# Reshaping an antibody against RUSC1

The target is human AP-4 complex accessory subunit RUSC1, and the sequence used may be a single domain of it. Its site combines stretches of helix with short strands and their connecting loops.

Target sequence: DVGHLVLTTLCPALHALVADGLKPFRKDLITGQRRSSPWSVVEASVKPGSSTRSLGTLYSQVSRLAPLSSSRSRFHAFILGLLNTKQLELWFSSLQEDAGLLSLLYLPTGFFSLARGGCPSLSTELLLLLQPLSVLTFHLDLLFE

Starting antibody Fv: VH: QVQLVQSGAEVKKPGSSVKVSCKASGYTFTDYWIHWVRQAPGQGLEWMGVINPRGGSTDYNQRFKGRVTITADESTSTAYMELSSLRSEDTAVYYCARDEYDSGWYFDLWGQGTLVTVSS VL: DIVMTQTPLSLSVTPGQPASISCRSSQSLLHYEGYTYLHWYLQKPGQSPQLLIYEVSNRFSGVPDRFSGSGSGTDFTLKISRVEAEDVGVYYCMQSIYFPLTFGQGTKLEIK

Predicted starting complex, target first:
Amino acid sequence: DVGHLVLTTLCPALHALVADGLKPFRKDLITGQRRSSPWSVVEASVKPGSSTRSLGTLYSQVSRLAPLSSSRSRFHAFILGLLNTKQLELWFSSLQEDAGLLSLLYLPTGFFSLARGGCPSLSTELLLLLQPLSVLTFHLDLLFE
Amino acid sequence: QVQLVQSGAEVKKPGSSVKVSCKASGYTFTDYWIHWVRQAPGQGLEWMGVINPRGGSTDYNQRFKGRVTITADESTSTAYMELSSLRSEDTAVYYCARDEYDSGWYFDLWGQGTLVTVSS
Amino acid sequence: DIVMTQTPLSLSVTPGQPASISCRSSQSLLHYEGYTYLHWYLQKPGQSPQLLIYEVSNRFSGVPDRFSGSGSGTDFTLKISRVEAEDVGVYYCMQSIYFPLTFGQGTKLEIK
């Protein structure tokens, strides 16, 4: 089952990738600090001053799905949605190009910080790995997990 | 009185550095991000970078290629902008401006400006 | 970088007459949450810039109601219904949806 494979393999791998080197706390518009997660990266990618604004429709859809009770489940649903809309490479490419966002969210040792600075081949390698997934057709249920 | 007060004008030689201060008063310093914007004589406004005084996270306009460093001292409610390897093209008025943490990224208060003149 | 283009670059107006300044962005400034990150500043002669309008159409505290902003997406307009002598200066639009934050070139308003 393609849906099962995506949820048990791809989504956890991408979750771990986005979590790599993430600062433990992020700017909170009200309280000043909140615990970071890969879902908080998604949230920040659609906030004012970010370059990934075109993906806000999917974010809004996922945010309104009441059965998704954890940040991990919301992140997985977002990835499933990106696959369904052929926007997986676009989101990662846009995230990697947004220097201001990356500097706010990630330590210098994180994957995306290294991909932007000292090891730019990481960016190219990620996008090459994601490219085939962006041309395949998926019809995944966002509430699958 | 809510204000941002900047350090005084400076005259510098090419190749040197300048550090401009911006002292906040009358409000909670860590509730606002501090931006730096410059204006060359007779020219428009150019954004240089921003600092979140809570924790010191920064972002810079890549046009300055690492020549700008923005810092903040929470204990004195003061932000600093240092520009290195000065060139004559860096002659400008340098402004600090505040941006409320949870609003739409606009500047509701500006410092008075600091003229930096770079000449041999 | 988002390019902000203002027209006209210079405007000479008889006191009491209306003025209109256009600002166009190279990309949409509309955020998915419904906010549009376009703002207007006035720099009077010899002064720091001051905020006039935030988020397209909201007048900042103390700004006279003869100033109004409108627009959406990539096209925005600042209007002054009756220009007064104190309105002279340079008007800048600014986008804040993406870093680096960028300003229009400025529109110089003068009184005839």

All structures and binding effects here come from computation, not measurement. Antibody residues are labelled heavy or light and numbered sequentially along each chain. Each step is compared with the reference, the best design so far. Initially this is the starting antibody, which has no reliable modelled position on the target.

## Step 1: heavy R54H

Q: Is predicted binding preserved, improved, or reduced following heavy R54H?

A: Preserved, but equally poor. With either arginine or histidine at this CDR-H2 position, the antibody finds no convincing placement. The swap is dropped.

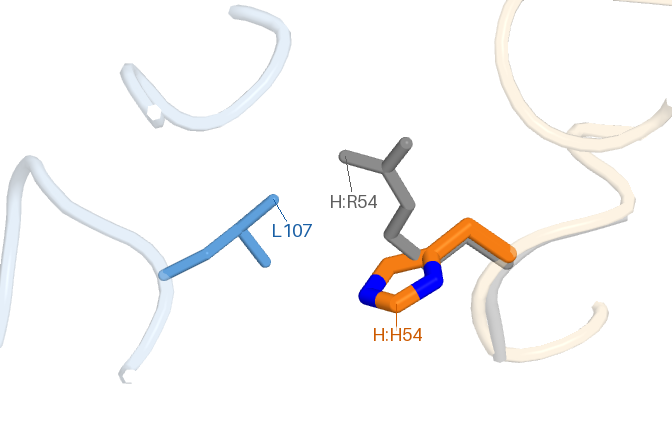
Heavy R54H near target L107, with the old side chain gray, the new one orange and the target blue. The close-ups each come from a single predicted structure, whose polar contacts are dashed; the description keeps to bonds found in a majority of the models.

## Step 2: heavy S103E, light H31Y

Q: Is this variant a poorer predicted binder than the reference?

A: No, an equally poor one. An acid in CDR-H3 and a tyrosine in CDR-L1 leave the pose uncertain, and neither is kept.

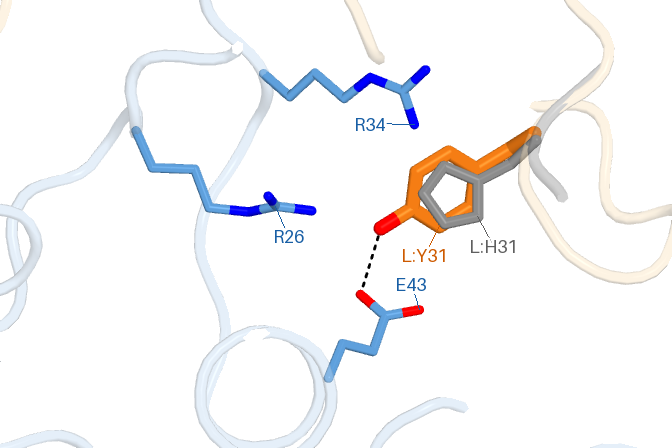
Light H31Y with target R26, R34 and E43.

## Step 3: light S96G

Q: Suppose light S96G were present. Would predicted binding become poorer?

A: No, it is about as poor as before. Removing this CDR-L3 side chain does not settle the pose, so the reference stands.

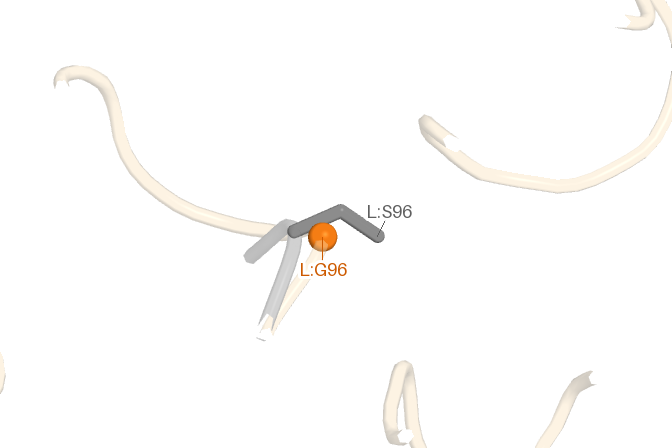
Light S96G, with no target residue close enough to draw.

## Step 4: light S96G, light I97T

Q: Is predicted binding preserved, improved, or reduced following these swaps?

A: Greatly improved, and both are kept. A credible pose appears, with light G96 just grazing target R35 and light T97 brushing target Q33. Since the glycine alone does not help, replacing isoleucine with the smaller, polar threonine matters, though it may need the glycine too. Such faint contacts cannot explain the gain; a change in CDR-L3 shape is one possibility.

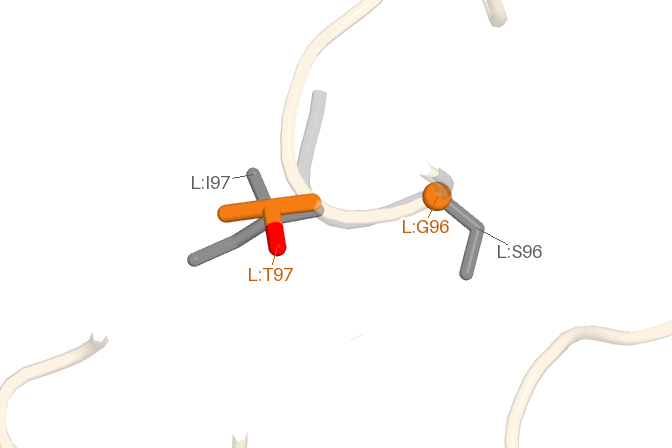
Light I97T and S96G, with no target residue close enough to draw.

## Step 5: heavy H35E, light H31Y

Q: Is this variant a poorer predicted binder than the reference?

A: Yes, a poorer one. Neither histidine steadily touches the target, whereas heavy E35 in CDR-H1 forms a salt bridge with target R35 and light Y31 rests against target R34. Among other shifts, heavy W33 trades target K23 for R35. The new contacts look favorable and do not explain the loss. The pair is set aside.

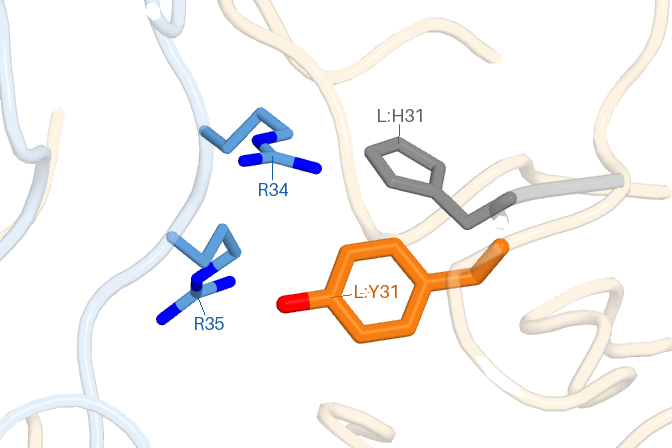
Light H31Y with target R34 and R35.

## Step 6: heavy V50I, heavy D99E

Q: Suppose both swaps were present. Would predicted binding become poorer?

A: No, better, and both carry forward. Heavy I50 in CDR-H2 meets target P24 as valine did, while neither acid at heavy 99 in CDR-H3 makes steady contact. Elsewhere, heavy D102 gains a hydrogen bond to target S37 and packing against W39, although heavy W33 and D59 lose some packing. The longer side chains may seat CDR-H3 better, but their effects cannot be separated.

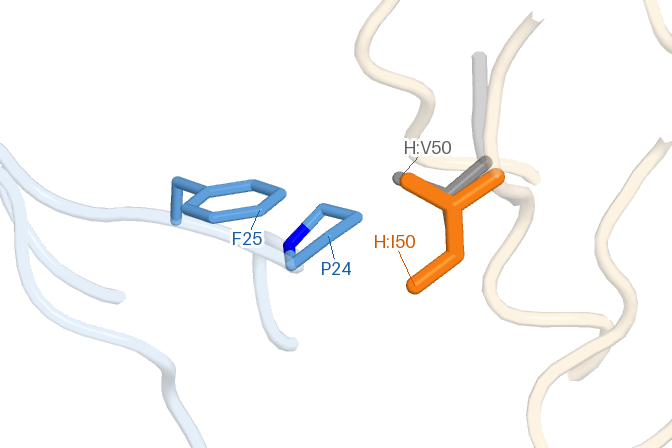
Heavy V50I with target P24 and F25.

## Step 7: heavy E99D, light H31Y

Q: Is predicted binding preserved, improved, or reduced following these swaps?

A: Sharply reduced, so neither is kept. Heavy 99 still lacks steady contact, and light Y31 reaches target R34 where histidine did not. However, the pose shifts and heavy D102 loses its hydrogen bonds to target S37 and the W39 backbone. That loss plausibly contributes, though either swap could be responsible.

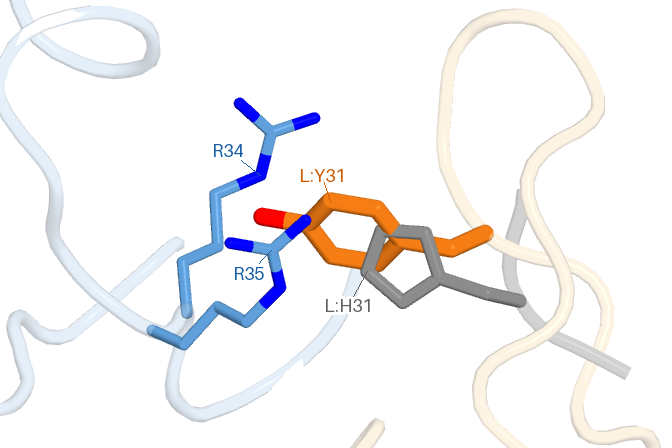
Light H31Y beside target R34 and R35.

## Step 8: heavy R54W, heavy D102L, light F99Y

Q: Is this variant a poorer predicted binder than the reference?

A: Yes, far poorer, with no dependable pose. In the reference, heavy R54 lies along target A16, A19 and D20, and light F99 in CDR-L3 meets target F25 and Q33. Heavy D102 hydrogen-bonds to target H15, S37 and the W39 backbone. Leucine's side chain cannot make those bonds, a plausible cause, though not an isolated one. The reference stands.

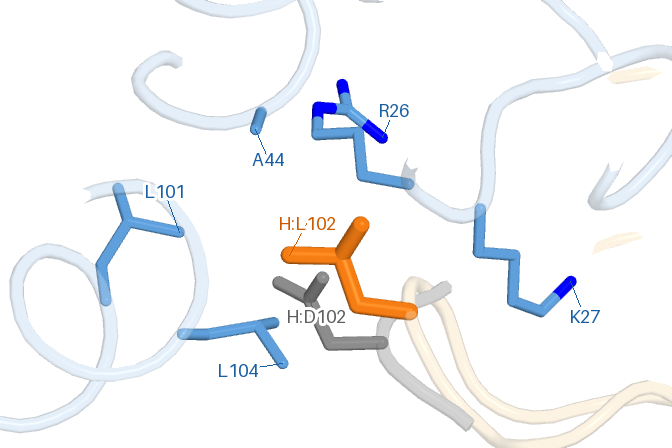
Heavy D102L with target R26, K27, A44, L101 and L104, the old binder overlaid on the new pose.

## Step 9: heavy H35E, light H31Y, light Y35W, light F99Y

Q: Suppose all four swaps were present. Would predicted binding become poorer?

A: No, slightly better, and all are kept. Replacing histidines that lack steady contact, heavy E35 pairs with positively charged target R35 and light Y31 meets target R34. Light W35 in CDR-L1 exchanges a hydrogen bond to target R74 for packing against P67 and R74. Light Y99 retains phenylalanine's contacts and adds a backbone hydrogen bond with target Q33.

Light T97 also gains a backbone bond to target R35, and light E33 no longer sits near the like-charged target E43. Step 5's pair thus fares differently in new company, suggesting that context matters.

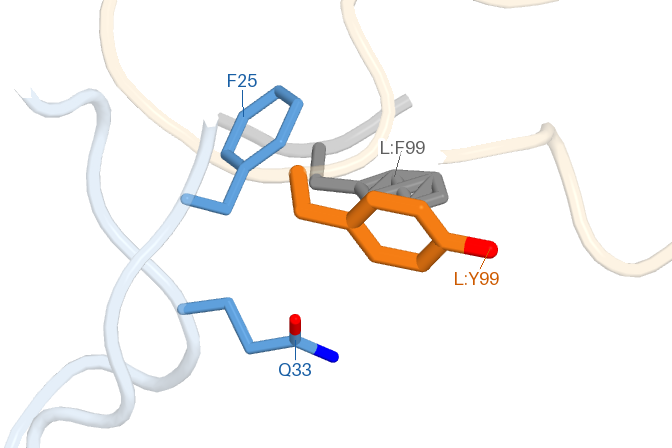
Light F99Y with target F25 and Q33.

## Step 10: heavy W33F, heavy D59W

Q: Is predicted binding preserved, improved, or reduced following these swaps?

A: Reduced, and both are dropped. In CDR-H1, heavy W33 covers target L22, K23 and P24, while the smaller phenylalanine touches P24 and S37. In CDR-H2, heavy W59 reaches target F25 and Q33 but gives up aspartate's hydrogen bond to the F25 backbone. Heavy W47 and light L101 also lose target F25, suggesting a disturbed fit around this hydrophobic patch.

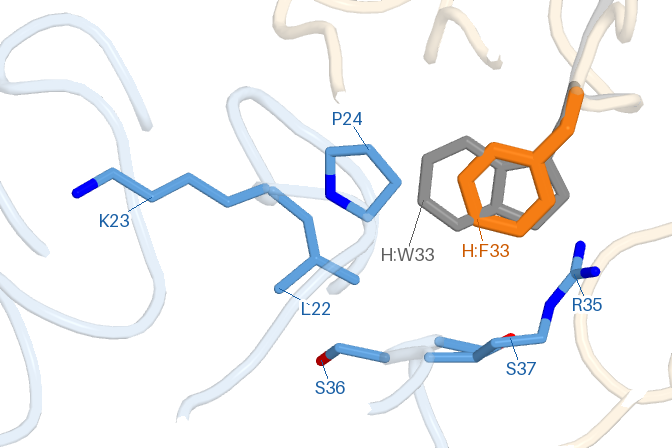
Heavy W33F with target L22, K23, P24, R35, S36 and S37.

## Step 11: light W35Y, light L101I

Q: Is this variant a poorer predicted binder than the reference?

A: No, a slightly better one, which becomes the reference. Light Y35 gives up target P67 but regains the hydrogen bond to R74 while still packing there. In CDR-L3, light I101 keeps leucine's contact with target F25 but not R35. The restored bond may help offset a lost salt bridge between heavy E100 and target R72, though neither swap is tested alone.

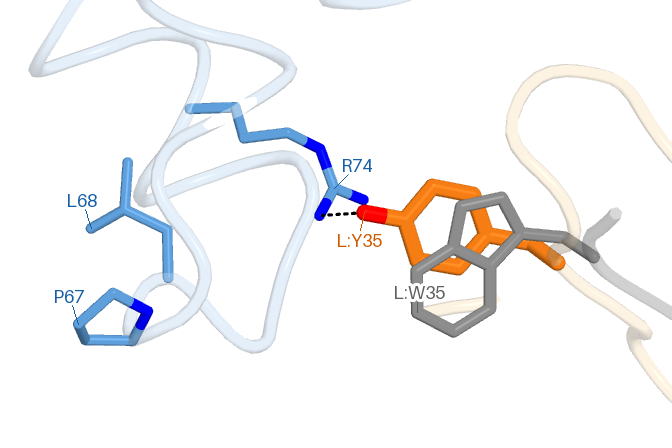
Light W35Y with target P67, L68 and R74.

## Step 12: light T97V, light I101L

Q: Suppose both swaps were present. Would predicted binding become poorer?

A: No, it is about as good as before. Light 97 bonds to target R35 through its backbone, which may be why the similarly shaped valine serves. Light L101 touches target F25 as isoleucine does. Heavy E100 regains its salt bridge without clear benefit, and the reference stands.

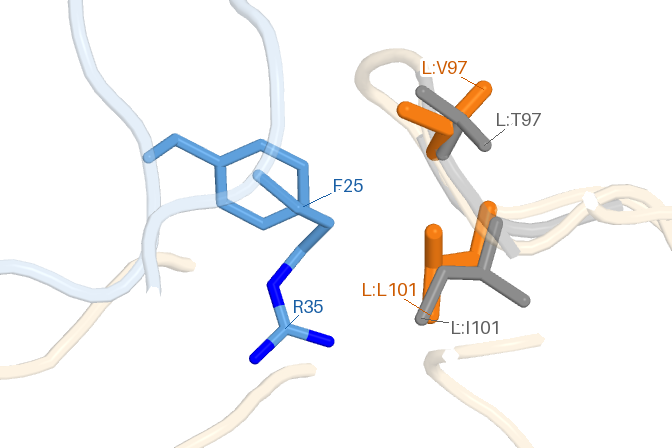
Light T97V and I101L with target F25 and R35.

## Step 13: light L30E

Q: Is predicted binding preserved, improved, or reduced following light L30E?

A: Preserved. Neither side chain at this CDR-L1 position steadily touches the target, which probably explains why the charge is tolerated. The swap is not kept.

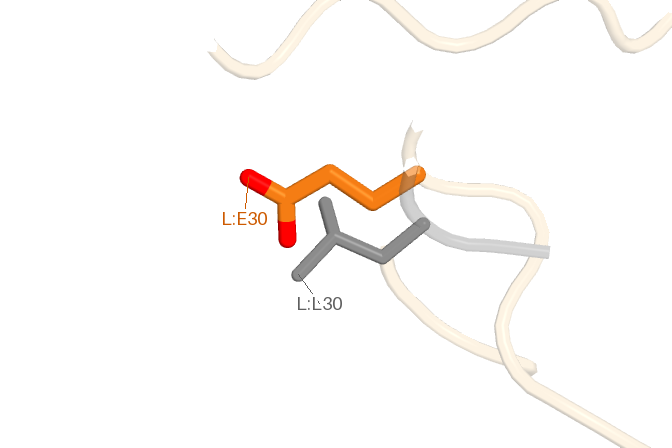
Light L30E, with no target residue close enough to draw.

## Step 14: heavy T30K

Q: Is the heavy T30K variant a poorer predicted binder than the reference?

A: No, an equivalent one. This CDR-H1 position makes no lasting contact either way, and heavy R54 loses target D20 at little apparent cost. The reference stays.

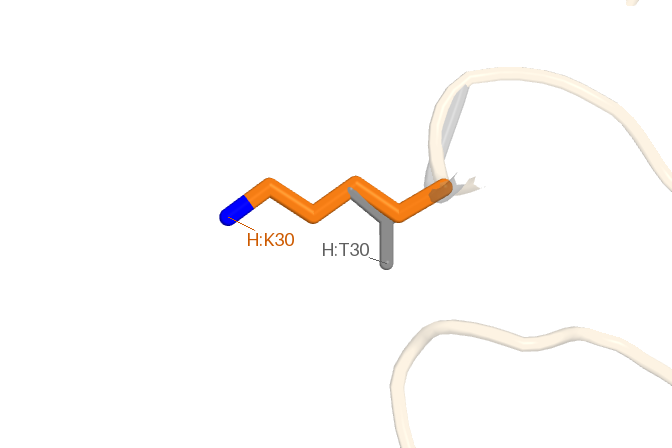
Heavy T30K, with no target residue close enough to draw.

## Step 15: heavy D102Q, light E33Y

Q: Suppose both swaps were present. Would predicted binding become poorer?

A: Yes, far poorer, and the pose becomes unreliable. Glutamine is longer than aspartate and uncharged, so it may not fit heavy D102's network around target H15, S37 and W39. Meanwhile, a bulky ring replaces light E33 in CDR-L1, which hydrogen-bonds to target Y59 and touches S63. Either loss could matter, and both swaps are dropped.

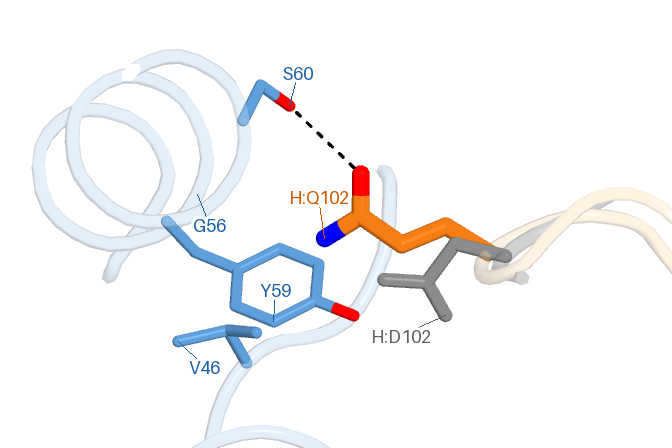
Heavy D102Q with target V46, G56, Y59 and S60, the old binder overlaid on the new pose.

## Step 16: heavy T30K, light I101L

Q: Is predicted binding preserved, improved, or reduced following these swaps?

A: Preserved. Heavy 30 remains without steady contact, while light L101 keeps target F25 and adds R35. Heavy E100 recovers its salt bridge to target R72, but light Y32 loses a hydrogen bond to target R34 and heavy R54 leaves target D20. These changes may cancel out, and neither swap is kept.

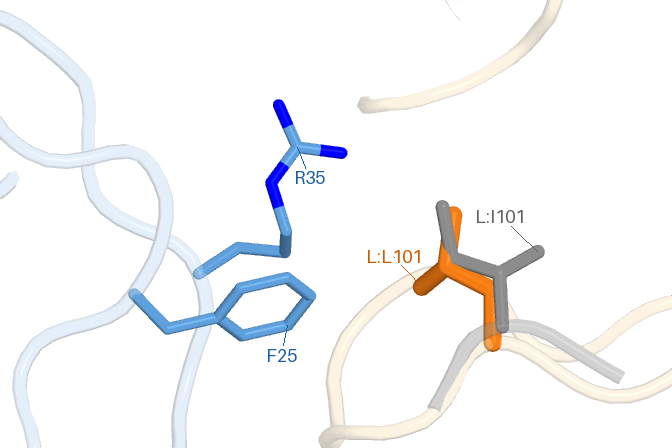
Light I101L with target F25 and R35.

## What RUSC1 wants from a binder

The best design comes from step 11. It carries heavy H35E, V50I and D99E with light H31Y, S96G, I97T, F99Y and L101I. Its interface is confidently modelled, and its predicted binding is far better than at the start.

Final sequence: VH: QVQLVQSGAEVKKPGSSVKVSCKASGYTFTDYWIEWVRQAPGQGLEWMGIINPRGGSTDYNQRFKGRVTITADESTSTAYMELSSLRSEDTAVYYCAREEYDSGWYFDLWGQGTLVTVSS VL: DIVMTQTPLSLSVTPGQPASISCRSSQSLLYYEGYTYLHWYLQKPGQSPQLLIYEVSNRFSGVPDRFSGSGSGTDFTLKISRVEAEDVGVYYCMQGTYYPITFGQGTKLEIK

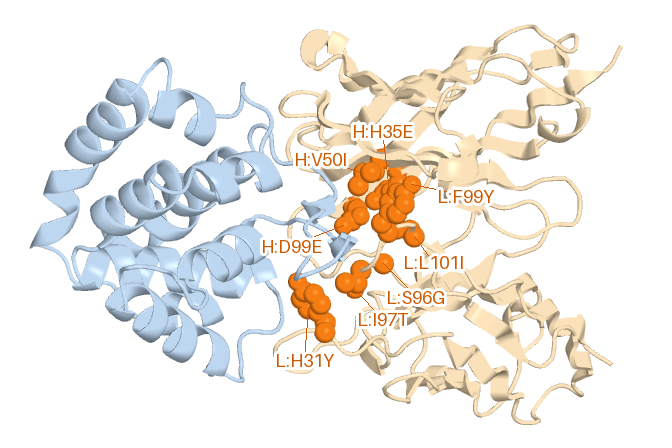
The final complex, with the target pale blue, the antibody pale orange and side chains that differ from the start as orange spheres.

The predictions favor well-placed acids: a short aspartate at heavy 102 for target H15, S37 and the W39 backbone, and glutamates at heavy 35 and 99, which both pair with target R35 in the final model. Around target P24 and F25, they favor aromatic and aliphatic packing from heavy W33, W47 and I50, light Y99, and isoleucine or leucine at light 101.

Alongside light G96, a compact threonine or valine suits light 97, whose backbone bonds to target R35. At light 33 and 35, glutamate and tyrosine supply hydrogen bonds to target Y59 and R74. Position 30 on either chain tolerates the charge tried there but gains nothing.

The predictions disfavor disturbing the packing around target F25 and, above all, replacing or dislodging heavy D102, although both warnings come from combined swaps.